Substitutions in an antibody Fv modelled against a DUF2922 domain-containing protein

The target sequence came from a DUF2922 domain-containing protein: MASEKFIVLQFKKNRGQIVPGEMRQASNAVSAEKIAAAMAPRVIGVAAYSVMVDEETGDMASPRLISQHGETTDIAA

The starting binder was an antibody Fv, numbered sequentially along its heavy and light chains: VH: QVQLQESGAGLVKPSETLSLTCGVAGGYIFFYSWSWIRQPPGKGLEWIGEIKPFGKTNYNPSLKSRVTISVDTSKSQFSLKLSSVTAADTAVYYCARLTKLSGRGLAKAYWGQGTLVTVSS VL: DIQMTQSPSILSASVGDRVTITCRASQSISNRLAWYQQKPGKAPTLVIYDASSLESGVPSRFSGTESGTEFTLTISSLQPDDFATYYCQQGSSLPYTFGQGTKLEIK

Modelled complex:
Amino acid sequence: MASEKFIVLQFKKNRGQIVPGEMRQASNAVSAEKIAAAMAPRVIGVAAYSVMVDEETGDMASPRLISQHGETTDIAA
Amino acid sequence: QVQLQESGAGLVKPSETLSLTCGVAGGYIFFYSWSWIRQPPGKGLEWIGEIKPFGKTNYNPSLKSRVTISVDTSKSQFSLKLSSVTAADTAVYYCARLTKLSGRGLAKAYWGQGTLVTVSS
Amino acid sequence: DIQMTQSPSILSASVGDRVTITCRASQSISNRLAWYQQKPGKAPTLVIYDASSLESGVPSRFSGTESGTEFTLTISSLQPDDFATYYCQQGSSLPYTFGQGTKLEIK
């Protein structure tokens, strides 16, 4: 069984490439967007996502973008 | 292409803590599960445990009370600590991203080159 | 824990031979089995996943089959590069477990 979770993902520059950095969990989509917006002035990029997590394996899949700010990359790649 | 590299002390005294770090290059560390596996010299492979996205850990019950696996996404690293070591913990230690055996077409497996850790006085 | 029993422990063979290595699971694992090749001083490399699927870059002389809880790795015409130790690994339930290994050596 999979469950929906909400994350805020900070992005940073590493050797000219935009890569993920720190991740935070949020309780819902609205909270994830608010956290991302609050972080945006202090970071290169930040995005909020919903993801599906397999409760048995813990694997993460099906990311859906809620909001993004600044320079980010496609995390599904 | 993902590349994994183990680092840490190769000699650990009995009763102390074995500590290793795996550097992950060429990929996103957060989105995958990461494993530690060990192989005593001349012997077979033993799965130590794994850390999943969002920090869930699964440990081999034979080692569970002594094992901690953690991840630092900002450094693109994950780590193994094994406490209260004895000579029986002497092994080559590998970090890995194992293929998911589910029949769904999955992320490619990657292994580090391995590092020998000797437990000796 | 699921026990994975490999046989034989040592297999002596010549270049060109057809060889078969067997792995038996102590309970059902569906198709959640991998075969690894390991050469001395090197990490294991994946040969077969999901019991019968060939990993990218692995020669087509390697194949895997399953019947119930019995799994077989076959090399149809042994080459010099194939002399190594082979392990099966189940990924059906935790803890993940490996067979004891089969050393394939030159006759």

The site lay mostly on strands of the target, where a hydrophobic patch including Ile7, Met23 and Met60 adjoined an acidic stretch from Asp54 to Asp59. At the start, heavy Tyr28, Phe30 and Phe31 of CDR-H1 and heavy Pro53 and Phe54 of CDR-H2 covered the patch and its rim, while heavy Lys52 reached the acidic stretch. None of these binders was made or assayed, so all structures and outcomes are predictions. Each variant was built from, and compared with, the best design so far, called the working design.

Heavy Lys52 to Asn with heavy Phe54 to Ser ranked worse. The lysine had hydrogen-bonded to the backbone of target Thr57, and the phenylalanine had lain against target Ile7, Met23, Gln25, Val53 and Met60. The variant could not be placed reliably. Short polar side chains probably lacked the reach or the nonpolar surface for these roles.

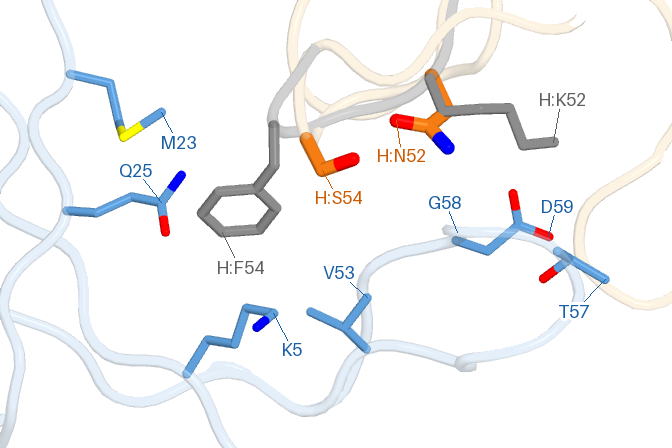
Heavy Lys52 to Asn and Phe54 to Ser are laid onto the earlier pose near target Met23, Gln25 and Thr57, with old side chains gray, new ones orange and target residues blue. Only one of the repeated predictions is pictured each time, with dashes for its possible hydrogen bonds; the text follows the consensus of the predictions, so the two can differ.

Heavy Phe30 to Ile with heavy Phe54 to His gave a poorer predicted binder. Both rings had rested on target Met23 and Met60, and without them the model found no convincing arrangement. The polarity of histidine may have suited the methionines badly, although either substitution could have been responsible.

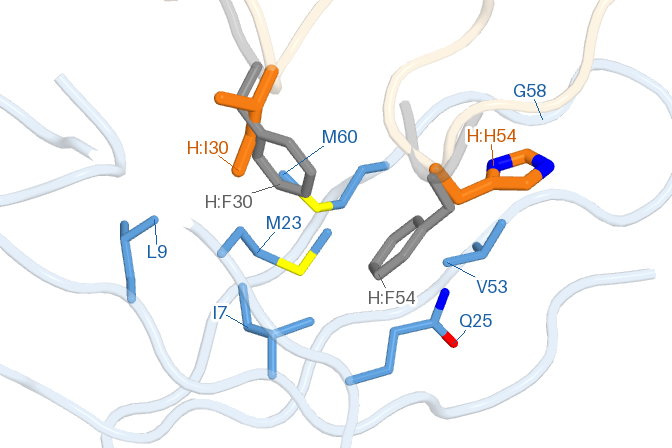
Heavy Phe30 to Ile and Phe54 to His are laid onto the earlier pose near target Ile7, Met23 and Met60.

Heavy Tyr32 to Arg, in CDR-H1, left the ranking about the same. The tyrosine had made no consistent contact, whereas the arginine hydrogen-bonded to the backbone of target Met60. Heavy Phe31 and Lys52 also gained contacts, but these additions brought no clear advantage, and the working design stood.

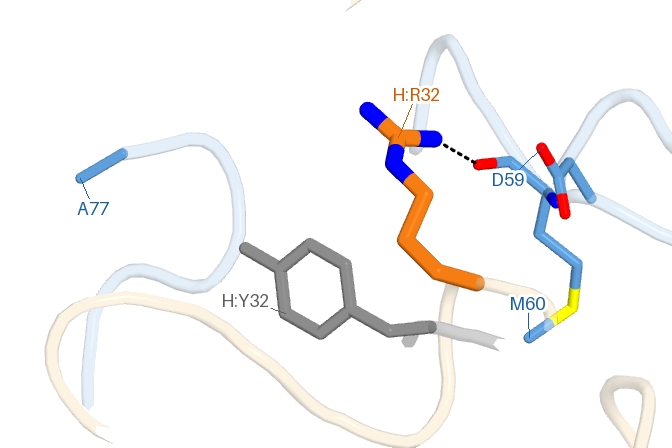
Heavy Tyr32 to Arg is shown with target Asp59, Met60 and Ala77.

With heavy Phe31 to Val and heavy Lys52 to Tyr, the Fv was less likely to bind, by the model. The phenylalanine had touched target Met60 and Ile75, and the lysine target Thr57 and Gly58. The variant's placement was uncertain. Valine offers less surface to the patch and tyrosine removes a positive charge near the acidic stretch, so either could have hurt.

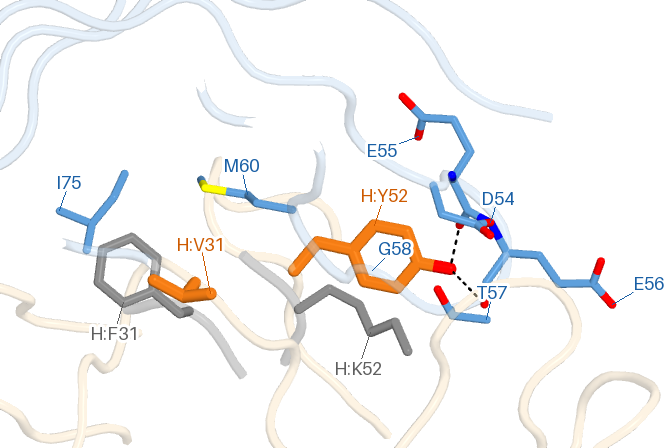
Heavy Phe31 to Val and Lys52 to Tyr are shown with target Thr57, Gly58, Met60 and Ile75.

Heavy Lys56 to Arg, in CDR-H2, had a neutral predicted effect and was not kept. The lysine had no stable partner on the target, and the arginine only grazed target Glu56. Exchanging one positive side chain for another at the fringe apparently mattered little.

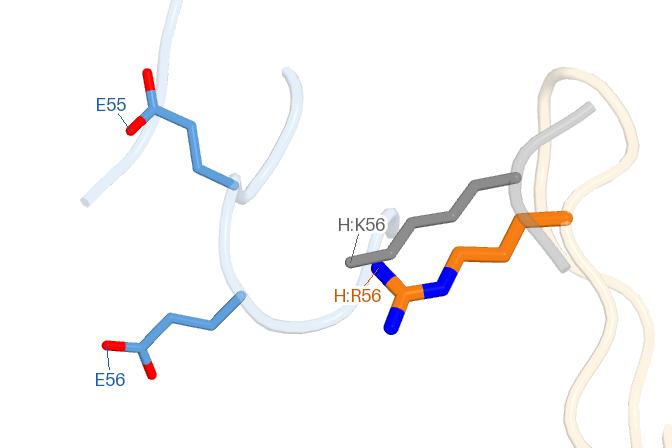
Heavy Lys56 to Arg appears beside target Glu55 and Glu56.

Heavy Ser33 to Thr with heavy Pro53 to Gln ranked worse. The serine had brushed target Asp59, and the proline had sat on target Met60. No dependable complex emerged for the variant. Replacing a compact, rigid ring with a flexible polar side chain was a plausible cause, though the threonine could not be excluded.

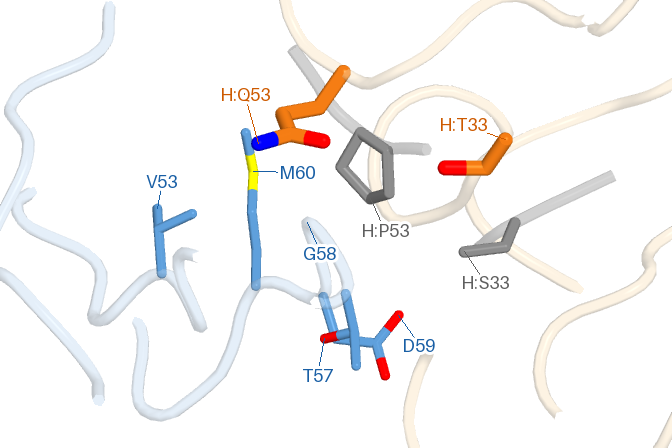
Heavy Ser33 to Thr and Pro53 to Gln are shown with target Gly58, Asp59 and Met60.

Heavy Phe30 to Gln with heavy Lys100 to Arg, in CDR-H3, gave a better predicted binder, which became the working design. The glutamine gave up contact with target Met60 but stayed against Met23 and hydrogen-bonded to the backbone of target Gly21. An amide can pair with exposed strand backbone in a way that a phenyl ring cannot. The arginine lay against target Thr57, whereas the lysine had only skimmed target Asp59. Neither substitution could be credited alone.

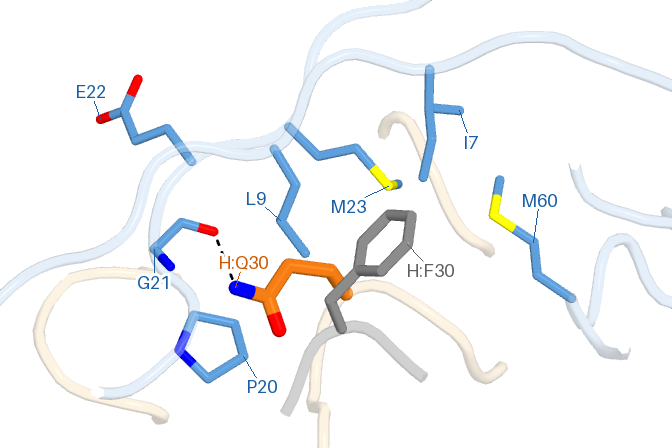
Heavy Phe30 to Gln is shown with target Pro20, Gly21, Met23 and Met60.

Heavy Phe54 to Leu ranked about the same and was set aside. Leucine touched target Met23, Arg24, Gln25 and Met60 just as phenylalanine had, which suggested that this packing did not require an aromatic ring.

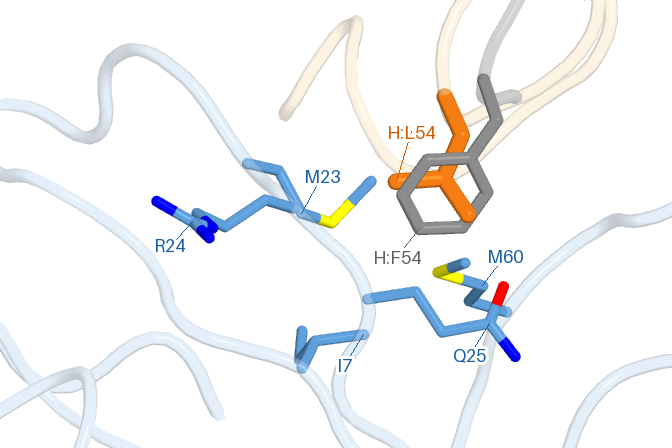
Heavy Phe54 to Leu appears among target Met23, Arg24, Gln25 and Met60.

Heavy Tyr32 to Arg was tried again, and the modelled interface improved. Like the tyrosine in this background, the arginine lay against target Asp59, but it added a hydrogen bond to the backbone of target Met60 and brought a complementary charge. In CDR-H3, heavy Thr99 gained contacts with target Thr57 and Asp59, and the backbone of heavy Ser102 bonded to target Asp54. The substitution was kept. Its value evidently depended on heavy Gln30, Arg100 or both.

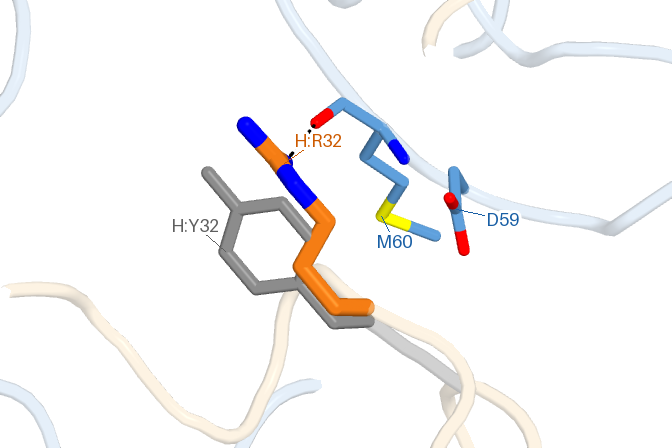
Heavy Tyr32 to Arg appears beside target Asp59 and Met60.

Heavy Phe31 to Leu with heavy Arg100 to Tyr had a strongly negative predicted effect. Leucine retained the contacts with target Met23, Met60 and Ile75 but no longer reached target Ile7. Tyrosine lost the arginine's glancing contacts with the acidic stretch, and heavy Arg32 and Thr99 lost packing there too. Poorer filling of the patch and the loss of positive charge may both have contributed.

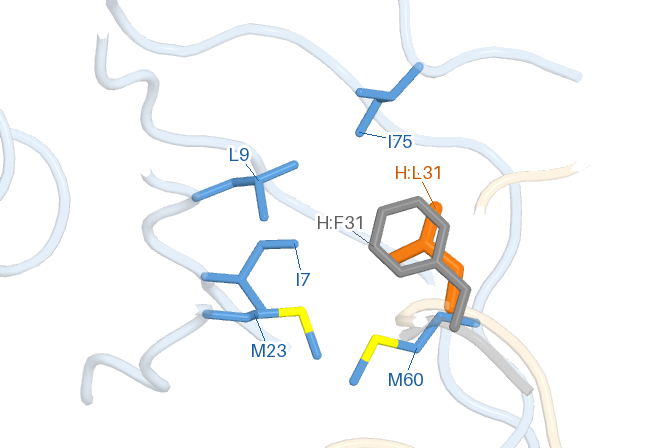
Heavy Phe31 to Leu is shown with target Ile7, Met23, Met60 and Ile75.

Heavy Phe54 to Leu was tried again, ranked better and was carried forward. Both side chains again met the same target residues, so the local contacts did not explain the gain. A new hydrogen bond from heavy Thr73 to target Glu22 hinted that the smaller side chain let the Fv settle a little differently.

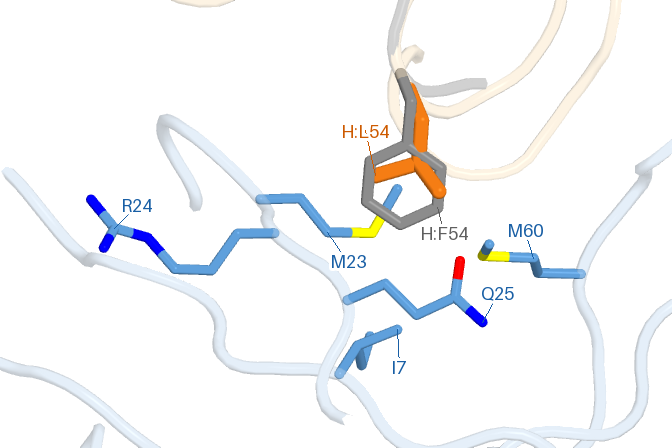
Heavy Phe54 to Leu is shown with target Ile7, Met23, Gln25 and Met60.

Heavy Ser102 to Asn with light Gly91 to Ser made the Fv more likely to bind, by the model, and both entered the working design. Heavy Ser102 had bonded to target Asp54 through its backbone, whereas the asparagine used its side chain and also packed against the aspartate. Light residue 91, in CDR-L3, had no regular target contact before or after, and heavy Ser74 lost a backbone bond to target Asn14. Pairing an amide with a carboxylate was the visible gain, but an indirect effect from the light chain remained possible.

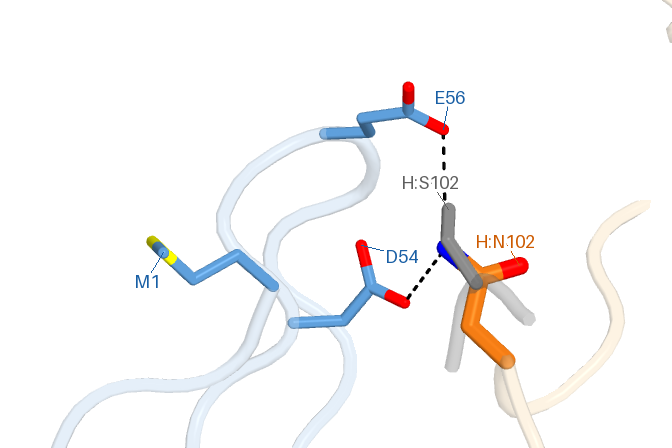
Heavy Ser102 to Asn appears with target Met1, Asp54 and Glu56.

Heavy Pro53 to Leu produced a far poorer predicted binder. The proline had fitted against target Gly58 and Met60, and with leucine the model could not settle on a binding position. Since leucine is also nonpolar, the position probably depended on proline's compact shape or its restraint of the CDR-H2 backbone.

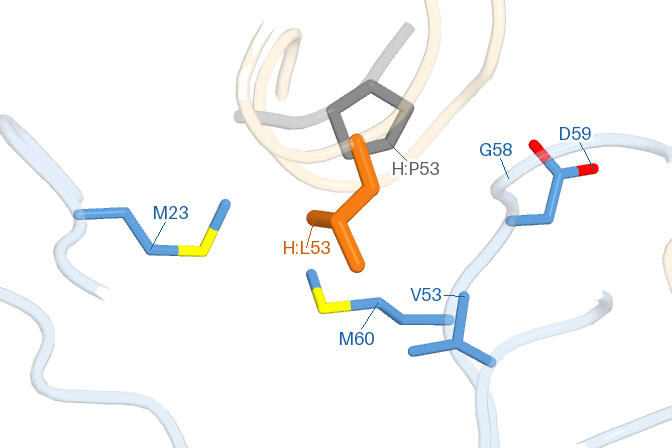
Heavy Pro53 to Leu is shown with target Met23, Gly58 and Met60.

For heavy Arg100 to Asn, the predicted effect was negative. Both residues made only slight contact with target Asp54 and Asp59, but the variant lost a salt bridge between heavy Arg32 and target Asp59. A long, positive side chain may have helped near these carboxylates even without close packing.

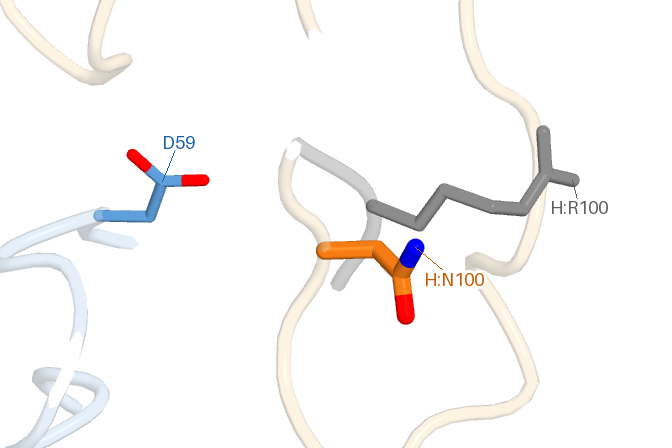
Heavy Arg100 to Asn appears beside target Asp59.

With heavy Ser33 to Thr and heavy Pro53 to Ser, the modelled interface deteriorated sharply. Heavy Ser33 had by now formed a side-chain hydrogen bond to target Asp59, which threonine failed to keep. The new heavy Ser53 bonded to the backbone of target Gly58 and still touched Met60. Despite some gains elsewhere, heavy Tyr28, Phe31 and Leu54 lost packing on target Ile75, Ile7 and Met23, respectively. The new bonds apparently did not compensate for a disturbed fit over the patch.

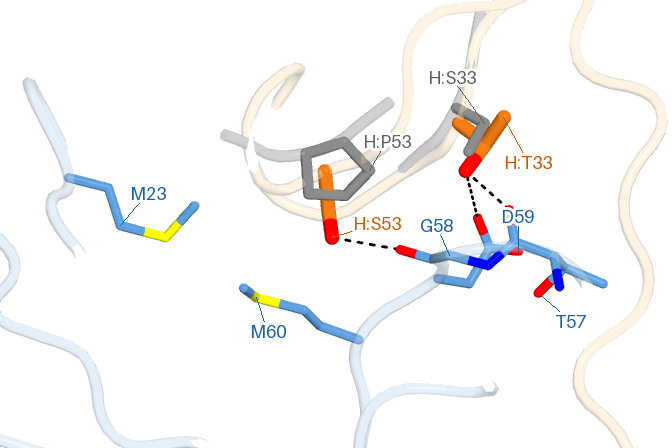
Heavy Ser33 to Thr and Pro53 to Ser are shown with target Thr57, Gly58, Asp59 and Met60.

Heavy Gln30 to Arg with heavy Leu54 to Phe ranked worse. The arginine exchanged glutamine's hydrogen bonds to the backbone of target Pro20 and Gly21 for a salt bridge with target Glu22. The phenylalanine lacked leucine's contact with target Arg24, and heavy Tyr28 shifted from target Ile75 to Leu9 and Gly21. The salt bridge may have been worth less than the backbone bonds, but the paired substitutions left this unresolved.

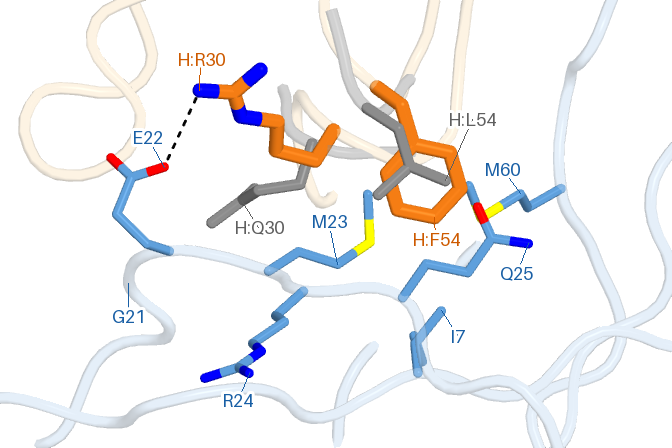
Heavy Gln30 to Arg and Leu54 to Phe are shown with target Gly21, Glu22, Met23 and Arg24.

Heavy Lys108 to Phe, in CDR-H3, had a positive predicted effect and was retained. Neither residue made consistent contact with the target, so the benefit was presumably indirect, perhaps through the shape of the loop. Heavy Arg97 took over the salt bridge to target Asp59 from heavy Arg32, which bonded to the backbone of target Met60. Heavy Phe31 traded target Ile7 for Leu9, and heavy Ser33 lost its bond to the backbone of target Thr57.

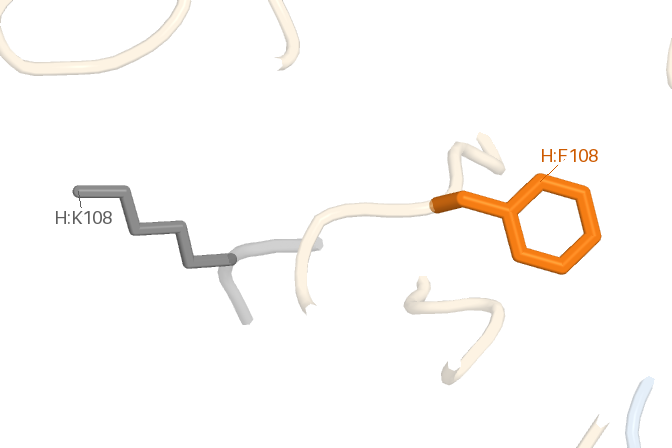
Heavy Lys108 to Phe is shown with the old binder laid onto the new pose and no target residue close enough to draw.

Heavy Arg97 to Gly left the ranking essentially unchanged and was not adopted. The salt bridge to target Asp59 disappeared, heavy Arg32 lost its bond to target Met60, and heavy Phe31 returned from target Leu9 to Ile7. The contacts did not explain why these losses cost so little, but that salt bridge appeared dispensable.

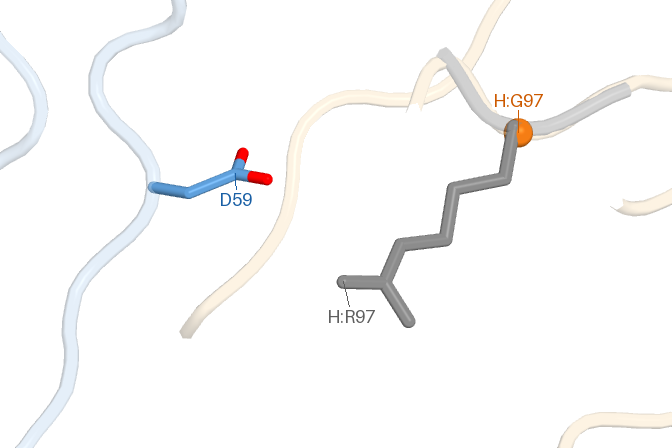
Heavy Arg97 to Gly appears beside target Asp59.

The best design overall carried heavy Gln30, Arg32, Leu54, Arg100, Asn102 and Phe108, together with light Ser91. It ranked far better than the start, and its interface was predicted with confidence.

Its sequence was: VH: QVQLQESGAGLVKPSETLSLTCGVAGGYIQFRSWSWIRQPPGKGLEWIGEIKPLGKTNYNPSLKSRVTISVDTSKSQFSLKLSSVTAADTAVYYCARLTRLNGRGLAFAYWGQGTLVTVSS VL: DIQMTQSPSILSASVGDRVTITCRASQSISNRLAWYQQKPGKAPTLVIYDASSLESGVPSRFSGTESGTEFTLTISSLQPDDFATYYCQQSSSLPYTFGQGTKLEIK

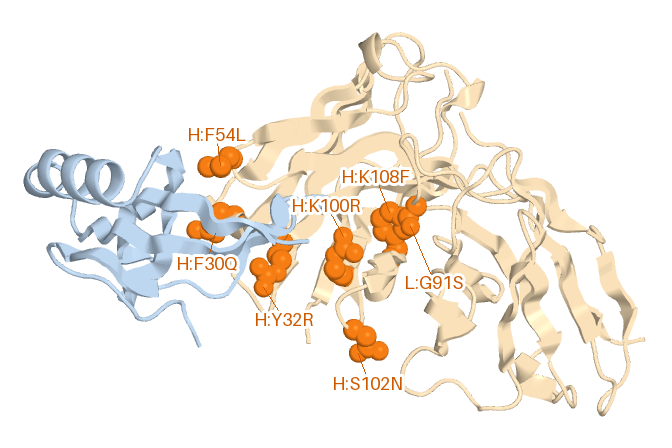
The whole final complex is shown with the target pale blue, the binder pale orange and the side chains that differ from the start as orange spheres.

Over the target's hydrophobic patch, the predictions favored nonpolar side chains of the appropriate shape: phenylalanine at heavy 31, proline at heavy 53 and leucine at heavy 54, with heavy Tyr28 on the rim. Beside these they favored hydrogen bonds to the target backbone, from an amide at heavy 30 and an arginine at heavy 32. Along the acidic stretch they favored hydrogen-bond donors and positive charge. Heavy Ser33 bonded to target Asp59, heavy Lys52 met target Glu56 and Thr57, and the best design had salt bridges from heavy Arg100 to target Asp54 and Glu56 and from light Arg32 to target Glu56. Away from the contact surface, phenylalanine was preferred to lysine at heavy 108.

The predictions argued most directly against replacing heavy Pro53 or removing the charge at heavy 100. Smaller side chains at heavy 31, uncharged ones at heavy 52, polar ones at heavy 54 and threonine at heavy 33 were also disfavored, although that evidence came only from paired substitutions.